Target, the host attachment protein from Dyella: MTHSTWVLITDAARARLFEISAQDGMAEVACFSSPARRTVTPDHDFNDRLPRTQDSRSSHRHAIQPHTTVREKAEQQFARTVADELESGAERKQYDHLILVAPPRFLGVLREQLPETLSRRVVGEIQHDLVSASTQELNERLREAFPREFRHGPS

Starting binder: GLRALIREARRILRRSRRVARRFKNGDADPRELRRALKQLISMDFKLMEITADIVENADDDDPELWALADEMASLSEQMYLLAREMRDLLHQ

Folding the sequences together gives this model.
């Protein structure tokens, strides 16, 4: 098996997934967004949305904070989606080590979704929202913080 | 414009599907697949950011804009599924 490290860089709205390998260094391998975009599938009918725009304008514009519970639920669902991708990669033996980069609150939400077996793969965390950081900046910060993951040696 | 971006996204999706098929048939190497994957993810991220911005900030009474957002969201889902497949091919 190859010894690969995955780096998840996420906040409550967006996630970027990178793989560190000897051949390619750090390469982006997936991205996700919170949460409504992942409910649109090829078999969803866009016509269901068009009638909603005519009706939703006057009936929904001033709804009382419907977003507090919806936002929390969307956050939990997004964390579940991200966790499922990490679990799938681990099951397929695509990485051995995991680095989590997220703001402190969402990092907590995410860690609640991770099973113990996956949590044991976590070799480091950065408690910061770096989703919008350039690949150059990410590479520099990650090499400084986790130099062993960029080297080929016994772990 | 958004229509030009959507046309570019469709081109990238088609190219990436071709690369994935050629790889399965032994007619492409892993570097070509990785390059296609990188392009696919880069476009998917752009689509997701623009769609999210429309959902958060746009006026509900602009049906053409919302139709474009729906189209971008659909492309993003197709790109996500293809990216997962390409990643699996690279690790088999």
């Amino acid at each position: 098996m190859t010894h690969s490290t995955w780096v998840l860089i996420t906040d409550a709205a967006r996630a970027r997934l990178f793989e560190i390998s000897a051949q390619d260094g750090m390469a982006e391998v997936a991205c996700f967004s919170s949460p409504a975009r992942r409910t649109v599938t090829p078999d969803h009918d866009f016509n269901d949305r068009l009638p909603r725009t005519q009706d939703s304008r006057s009936s929904h514009r001033h709804a009382i904070q419907p977003h507090t519970t919806v936002r929390e639920k969307a956050e939990q669902q997004f964390a579940r989606t991200v966790a499922d991708e990490l679990e799938s990669g681990a099951e397929r033996k695509q990485y051995d080590h995991l680095i989590l980069v997220a703001p402190p609150r969402f990092l907590g939400v995410l860690r609640e979704q991770l099973p113990e077996t996956l949590s044991r793969r976590v070799v480091g965390e950065i408690q910061h929202d770096l989703v919008s950081a350039s690949t150059q900046e990410l590479n520099e910060r990650l090499r400084e913080a986790f130099p062993r993951e960029f080297r080929h040696g016994p772990s | 414009g958004l229509r030009a971006l959507i046309r570019e996204a469709r081109r990238i999706l088609r190219r990436s599907r071709r690369v994935a098929r050629r790889f399965k048939n032994g007619d492409a190497d892993p570097r070509e697949l990785r390059r296609a994957l990188k392009q696919l993810i880069s476009m998917d991220f752009k689509l997701m950011e623009i769609t999210a911005d429309i959902v958060e900030n746009a006026d509900d009474d602009d049906p053409e804009l919302w139709a474009l957002a729906d189209e971008m969201a659909s492309l993003s889902e197709q790109m996500y599924l293809l990216a997962r497949e390409m990643r699996d091919l690279l690790h088999q």

All structures and changes in binding described here were predicted by computation, and none was confirmed by measurement.

## Step 1: T51V

Swapping in T51V on the binder's helix 2 gave a weaker predicted binder than the starting design, which remained the template for further substitutions. T51 had no steady target contact, yet with valine the complex could not be modelled reliably. The contacts did not explain this.

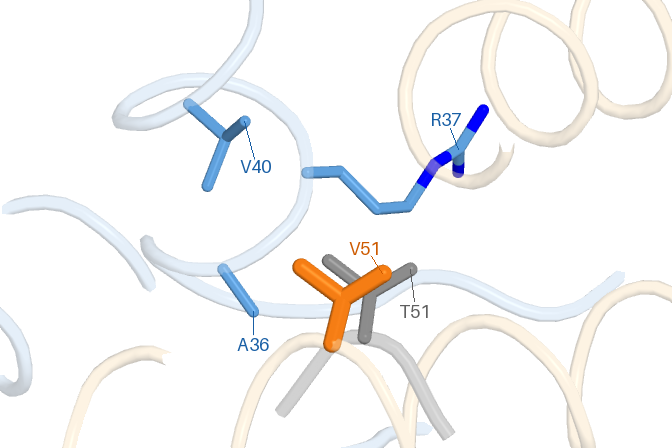
T51V near target A36, R37 and V40, with the old side chain gray, the new one orange and target residues blue. These views use one predicted model apiece and draw its polar contacts as dashes; the description keeps to bonds found in a majority of the models.

## Step 2: F45W

Against the target, the F45W form was predicted to outperform the template, and replaced it. On helix 2, F45 had rested against target R16, C31 and V131. Tryptophan kept all three and added R14, while the binder shifted and its D88 stopped nestling against target R92. The broader ring probably suited the flat guanidinium groups and aliphatic stems of the arginines.

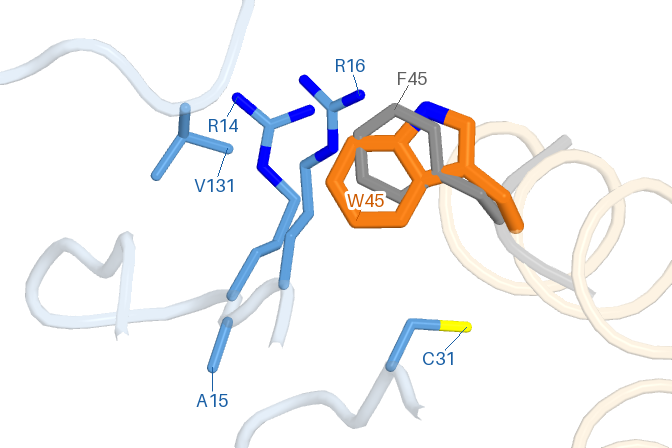
F45W with target R14, R16, C31 and V131.

## Step 3: M48N

Evaluation of M48N predicted much weaker binding than the template's. M48, on helix 2, had covered the target strand at C31, F32 and S33, whereas asparagine yielded no dependable complex. A short polar amide was probably a poor cover for this largely nonpolar patch.

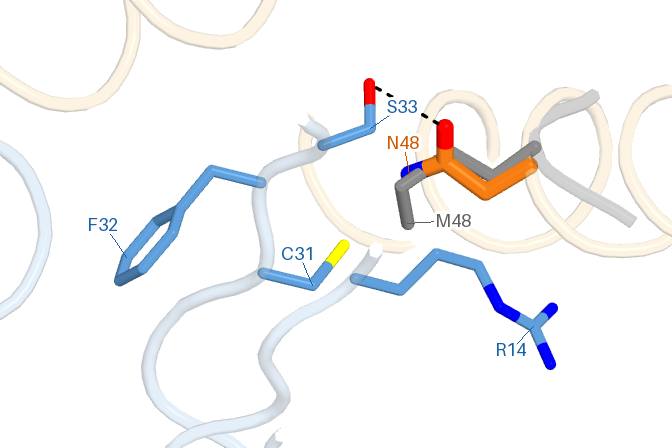
M48N with target C31, F32 and S33.

## Step 4: R87E

Introducing R87E on helix 3 left a far weaker predicted binder. R87 had lain against target W6 and V29, hydrogen-bonded to the V29 backbone and Q94, and formed a salt bridge with E85. The variant's placement was uncertain. Glutamate presumably failed because it could not donate those hydrogen bonds and would repel E85.

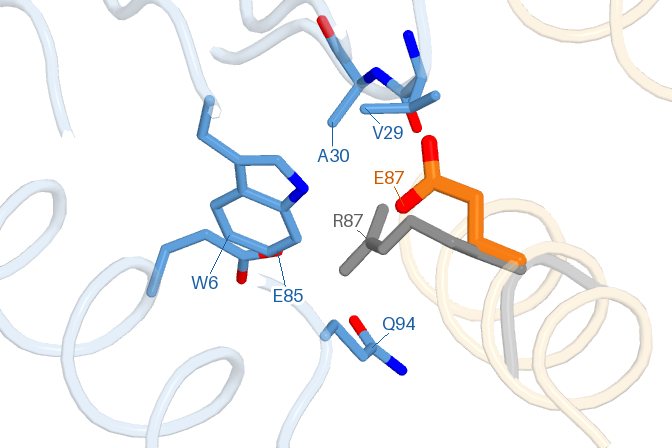
R87E, overlaid on the earlier pose, with target W6, V29, E85 and Q94.

## Step 5: R34L and D88E

The R34L, D88E form performed far worse than the template in prediction. R34, on helix 2, had only grazed target D24, while D88, on helix 3, had paired with target R92 and hydrogen-bonded to Q94. No reliable arrangement emerged, and the lost charge at 34 could not be separated from the longer acid at 88.

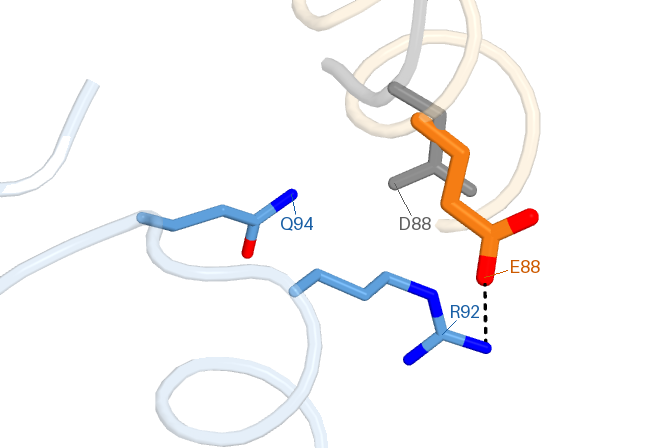
D88E with target R92 and Q94.

## Step 6: D44E, W45R, A52S and R87Y

With D44E, W45R, A52S and R87Y together, computed binding was much weaker, and the binding mode was unresolved. On helix 2, D44 had touched target C31 and A52 target R37. Arginine at 45 would bring positive charge toward target R14 and R16, and tyrosine at 87 could not form a salt bridge with E85. Either was a plausible cause, but neither was isolated.

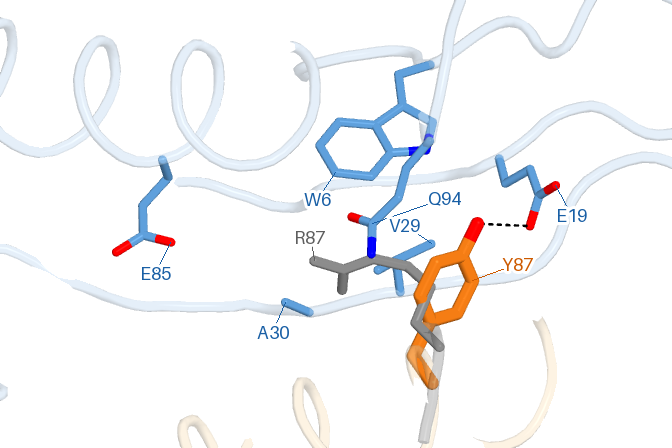
R87Y with target W6, V29, E85 and Q94.

## Step 7: V55I

Swapping in V55I on helix 2 left an about equally good predicted binder, and the template was kept. Valine had touched target R37, while isoleucine found no lasting partner, suggesting that this contact contributed little.

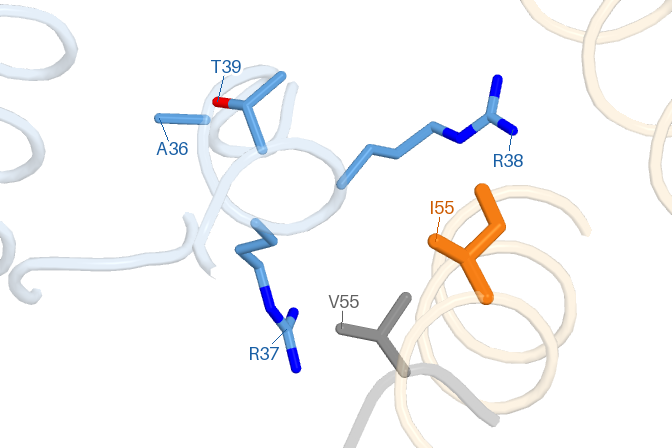
V55I near target A36, R37, R38 and T39.

## Step 8: M48I

The M48I form performed far better in prediction and became the template. Isoleucine retained methionine's contacts with target C31, F32 and S33 and added R14. Binder D70 met target V40, while salt bridges from binder E49 to target R14 and binder E77 to target R38 disappeared. A compact, branched hydrocarbon may have seated well on the strand, though the contacts only partly explained so large a gain.

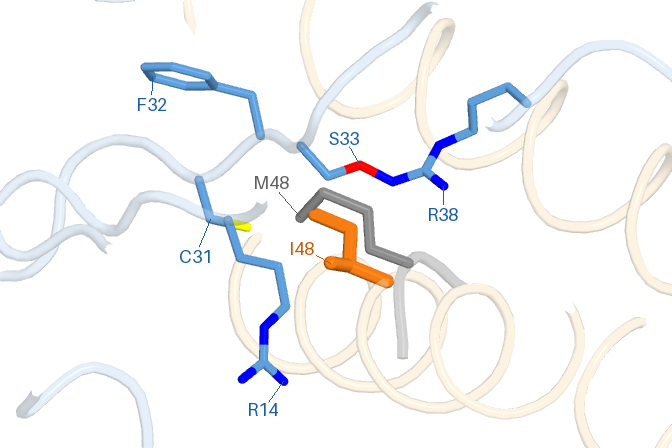
M48I with target R14, C31, F32 and S33.

## Step 9: E49F, A52G, A73G and R87A

Evaluated together, E49F, A52G, A73G and R87A were predicted to bind far more weakly, with no trustworthy placement. E49 had merely brushed target R14 and S132, and neither A52 nor A73 had a steady partner. Removing the R87 side chain and its polar network was a likely cause, although the glycines could also have loosened helices 2 and 3.

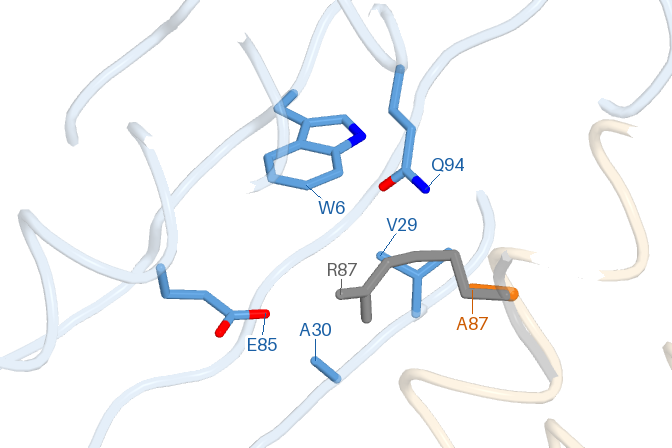
R87A, overlaid on the earlier pose, with target W6, V29, E85 and Q94.

## Step 10: I48F

Substituting I48F made the predicted binding much weaker. Isoleucine had fitted against target R14, C31, F32 and S33, but phenylalanine gave no credible complex. Nonpolar character alone seemed insufficient here, and the rigid ring was probably too bulky.

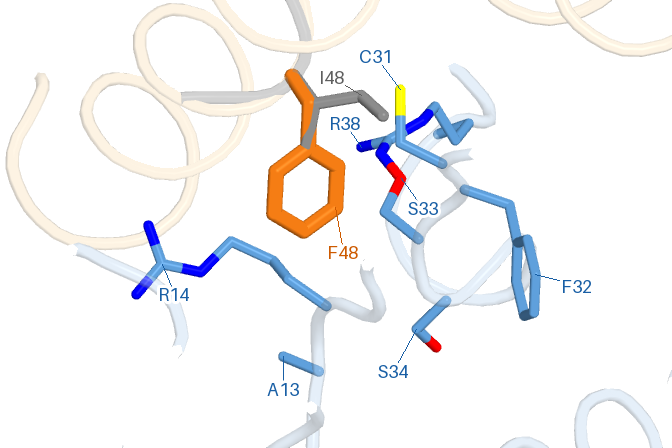
I48F, overlaid on the earlier pose, with target R14, C31, F32 and S33.

## Step 11: W45V

Against the target, the W45V form was predicted to fare far worse than the template. Tryptophan had spanned target R14, R16, C31 and V131, and with valine the binder could not be placed with confidence. Valine was probably too small for a surface that both aromatic residues had covered.

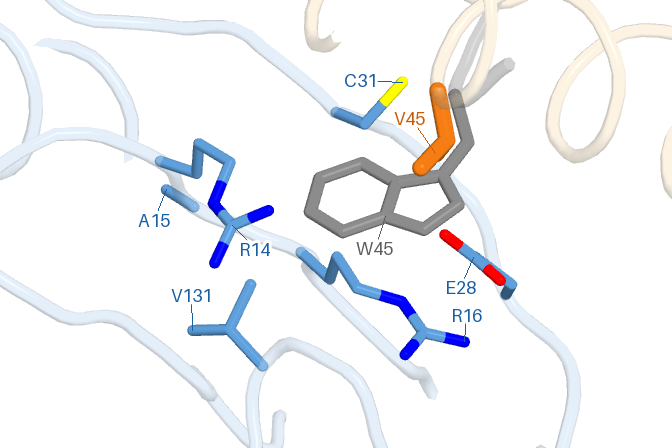
W45V with target R14, R16, C31 and V131.

## Step 12: A52K, D70Q, A73K and R87L

The combination of A52K, D70Q, A73K and R87L had much weaker computed binding and no well-defined complex. D70, on helix 3, had hydrogen-bonded to the backbone of target V40. Leucine could not reproduce the polar bonds of R87, and lysines replacing the two unengaged alanines may have been repelled by target R37 and R38. These effects could not be separated.

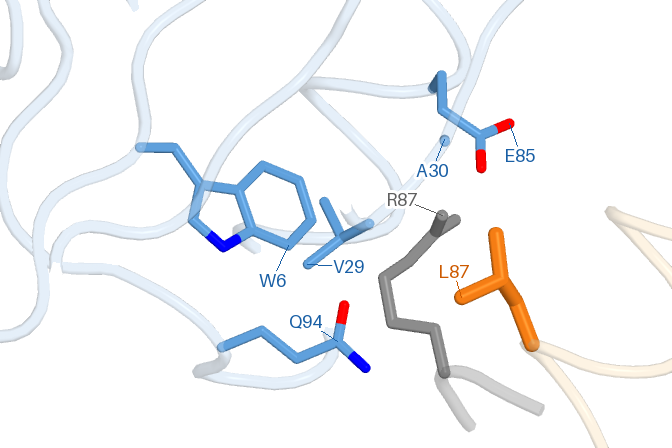
R87L with target W6, V29, E85 and Q94.

## Step 13: D44N and D88N

Swapping in D44N and D88N produced a stronger predicted binder, which became the template. N44 kept the contact with target C31 and added a hydrogen bond to its backbone, plausibly because an amide can donate as well as accept. N88 gave up the salt bridge with target R92 but still touched it and bonded to Q94. Binder W66 reached target R38, and binder D70 left V40. Neither substitution could be credited alone.

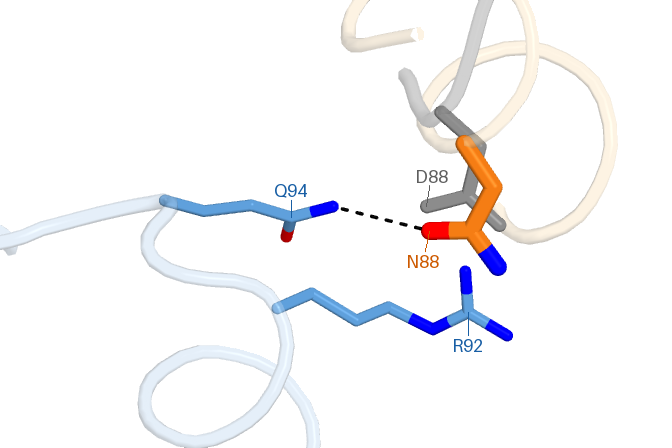
D88N with target R92 and Q94.

## Step 14: N44L

The N44L form performed worse than the template in prediction. Leucine still touched target C31 but lost the backbone hydrogen bond, and a new bond from binder H91 to target E19 did not compensate. This supported a role for the amide at 44.

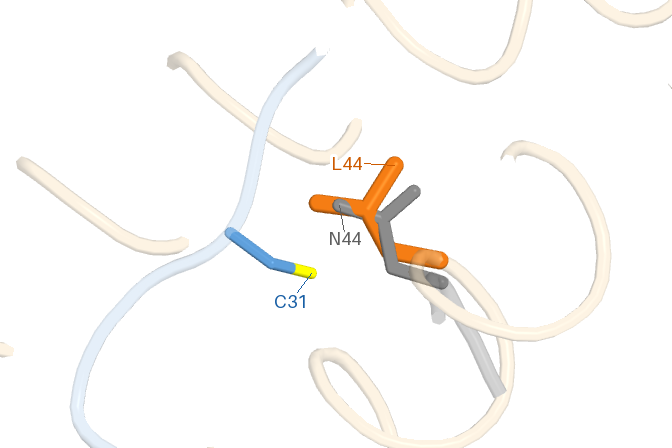
N44L with target C31.

## Step 15: L37F, A52E, D70R and Y80H

Evaluation of L37F, A52E, D70R and Y80H predicted stronger binding, and this variant became the template. The binder shifted, and three previously little-used positions engaged. On helix 2, F37 met target V29, while E52 lay against target R14 and R37, forming a salt bridge with the latter. On helix 3, R70 ran along target R38, T39 and V40 and bonded to the V40 backbone.

H80 preserved tyrosine's contact with target F32 and its hydrogen bond to E85. Binder W66 moved from target R38 to V40 and T41, and binder D60 reached P42. The wider interface probably helped, though no single substitution was shown to be responsible.

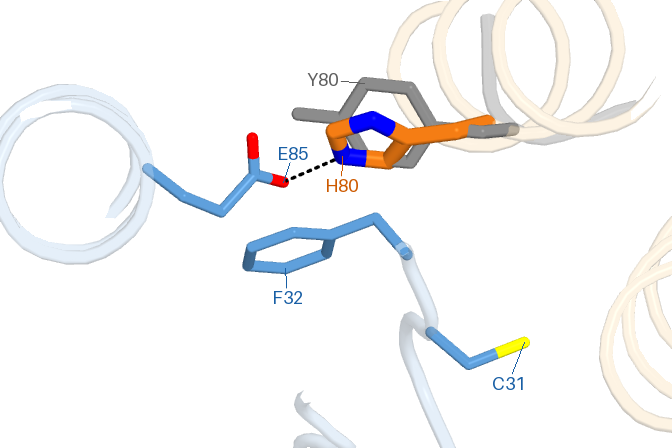
Y80H with target C31, F32 and E85.

## Step 16: F37Q and S74D

Introducing F37Q and S74D left predicted binding about equal, so the template stayed. Glutamine only skimmed target V29, and position 74 on helix 3 remained marginal to target R38 despite its new negative charge. Binder I41 gained contact with target A30, while H80 lay less closely against E85. The ring at 37 appeared dispensable, at least in this pairing.

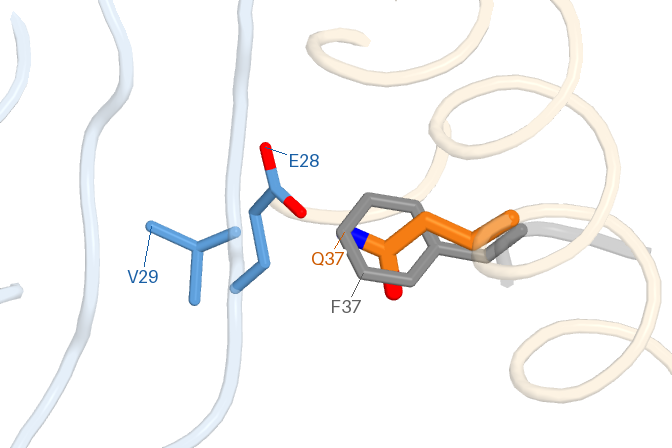
F37Q with target E28 and V29.

## Step 17: I48M and E77A

The I48M, E77A form was predicted to perform on a par with the template, which was retained. Methionine touched target R14, C31 and F32 but not S33. Alanine, on helix 3, still touched target R38 but lost the salt bridge. Binder V55 gained target D45, while T51 and H91 lost their contacts with target R37 and K93. Isoleucine's earlier advantage may have depended on context, or E77A may have offset its loss.

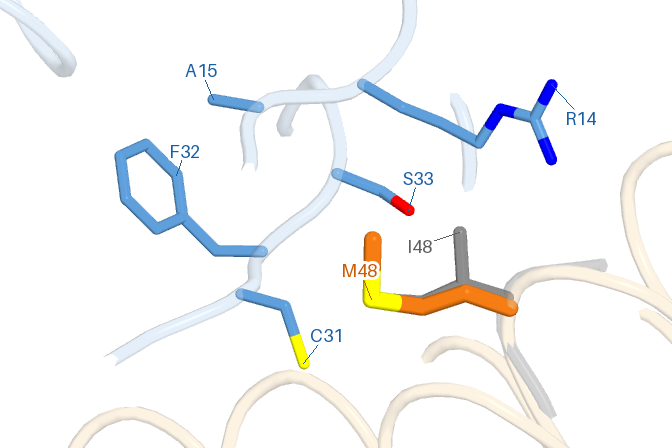
I48M with target R14, C31, F32 and S33.

## The final design and the target's preferences

The best design came from step 15 and carried L37F, D44N, F45W, M48I, A52E, D70R, Y80H and D88N. It had a confidently modelled interface and far stronger predicted binding than the start.

Final binder: GLRALIREARRILRRSRRVARRFKNGDADPRELRRAFKQLISMNWKLIEITEDIVENADDDDPELWALAREMASLSEQMHLLAREMRNLLHQ

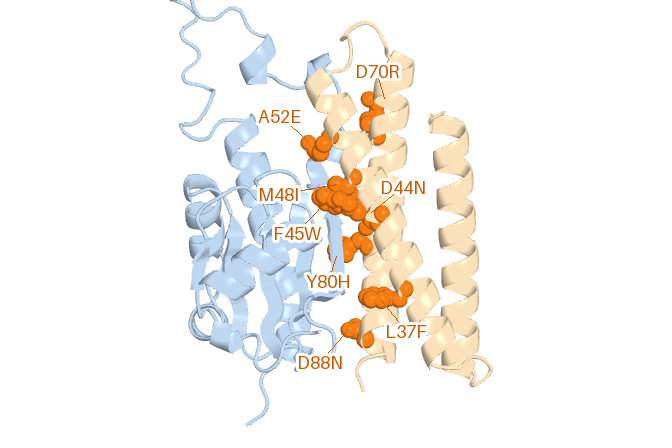
The final complex, with the target pale blue, the binder pale orange and side chains differing from the start as orange spheres.

The predictions favored an interface built on binder positions 45, 48 and 87. Position 45 called for a large aromatic, preferably tryptophan, over target R14, R16, C31 and V131. Position 48 suited isoleucine or methionine against target C31 to S33. Position 87 favored arginine, linking target W6, V29, E85 and Q94. Asparagine at 44 added a bond to the target's C31 backbone, while E52, R70, H80 and N88 were supported only as parts of combinations.

The predictions argued against valine at 45, asparagine or phenylalanine at 48, leucine at 44 and valine at 51. Every variant lacking R87 fared far worse, although only the charge reversal was tested alone.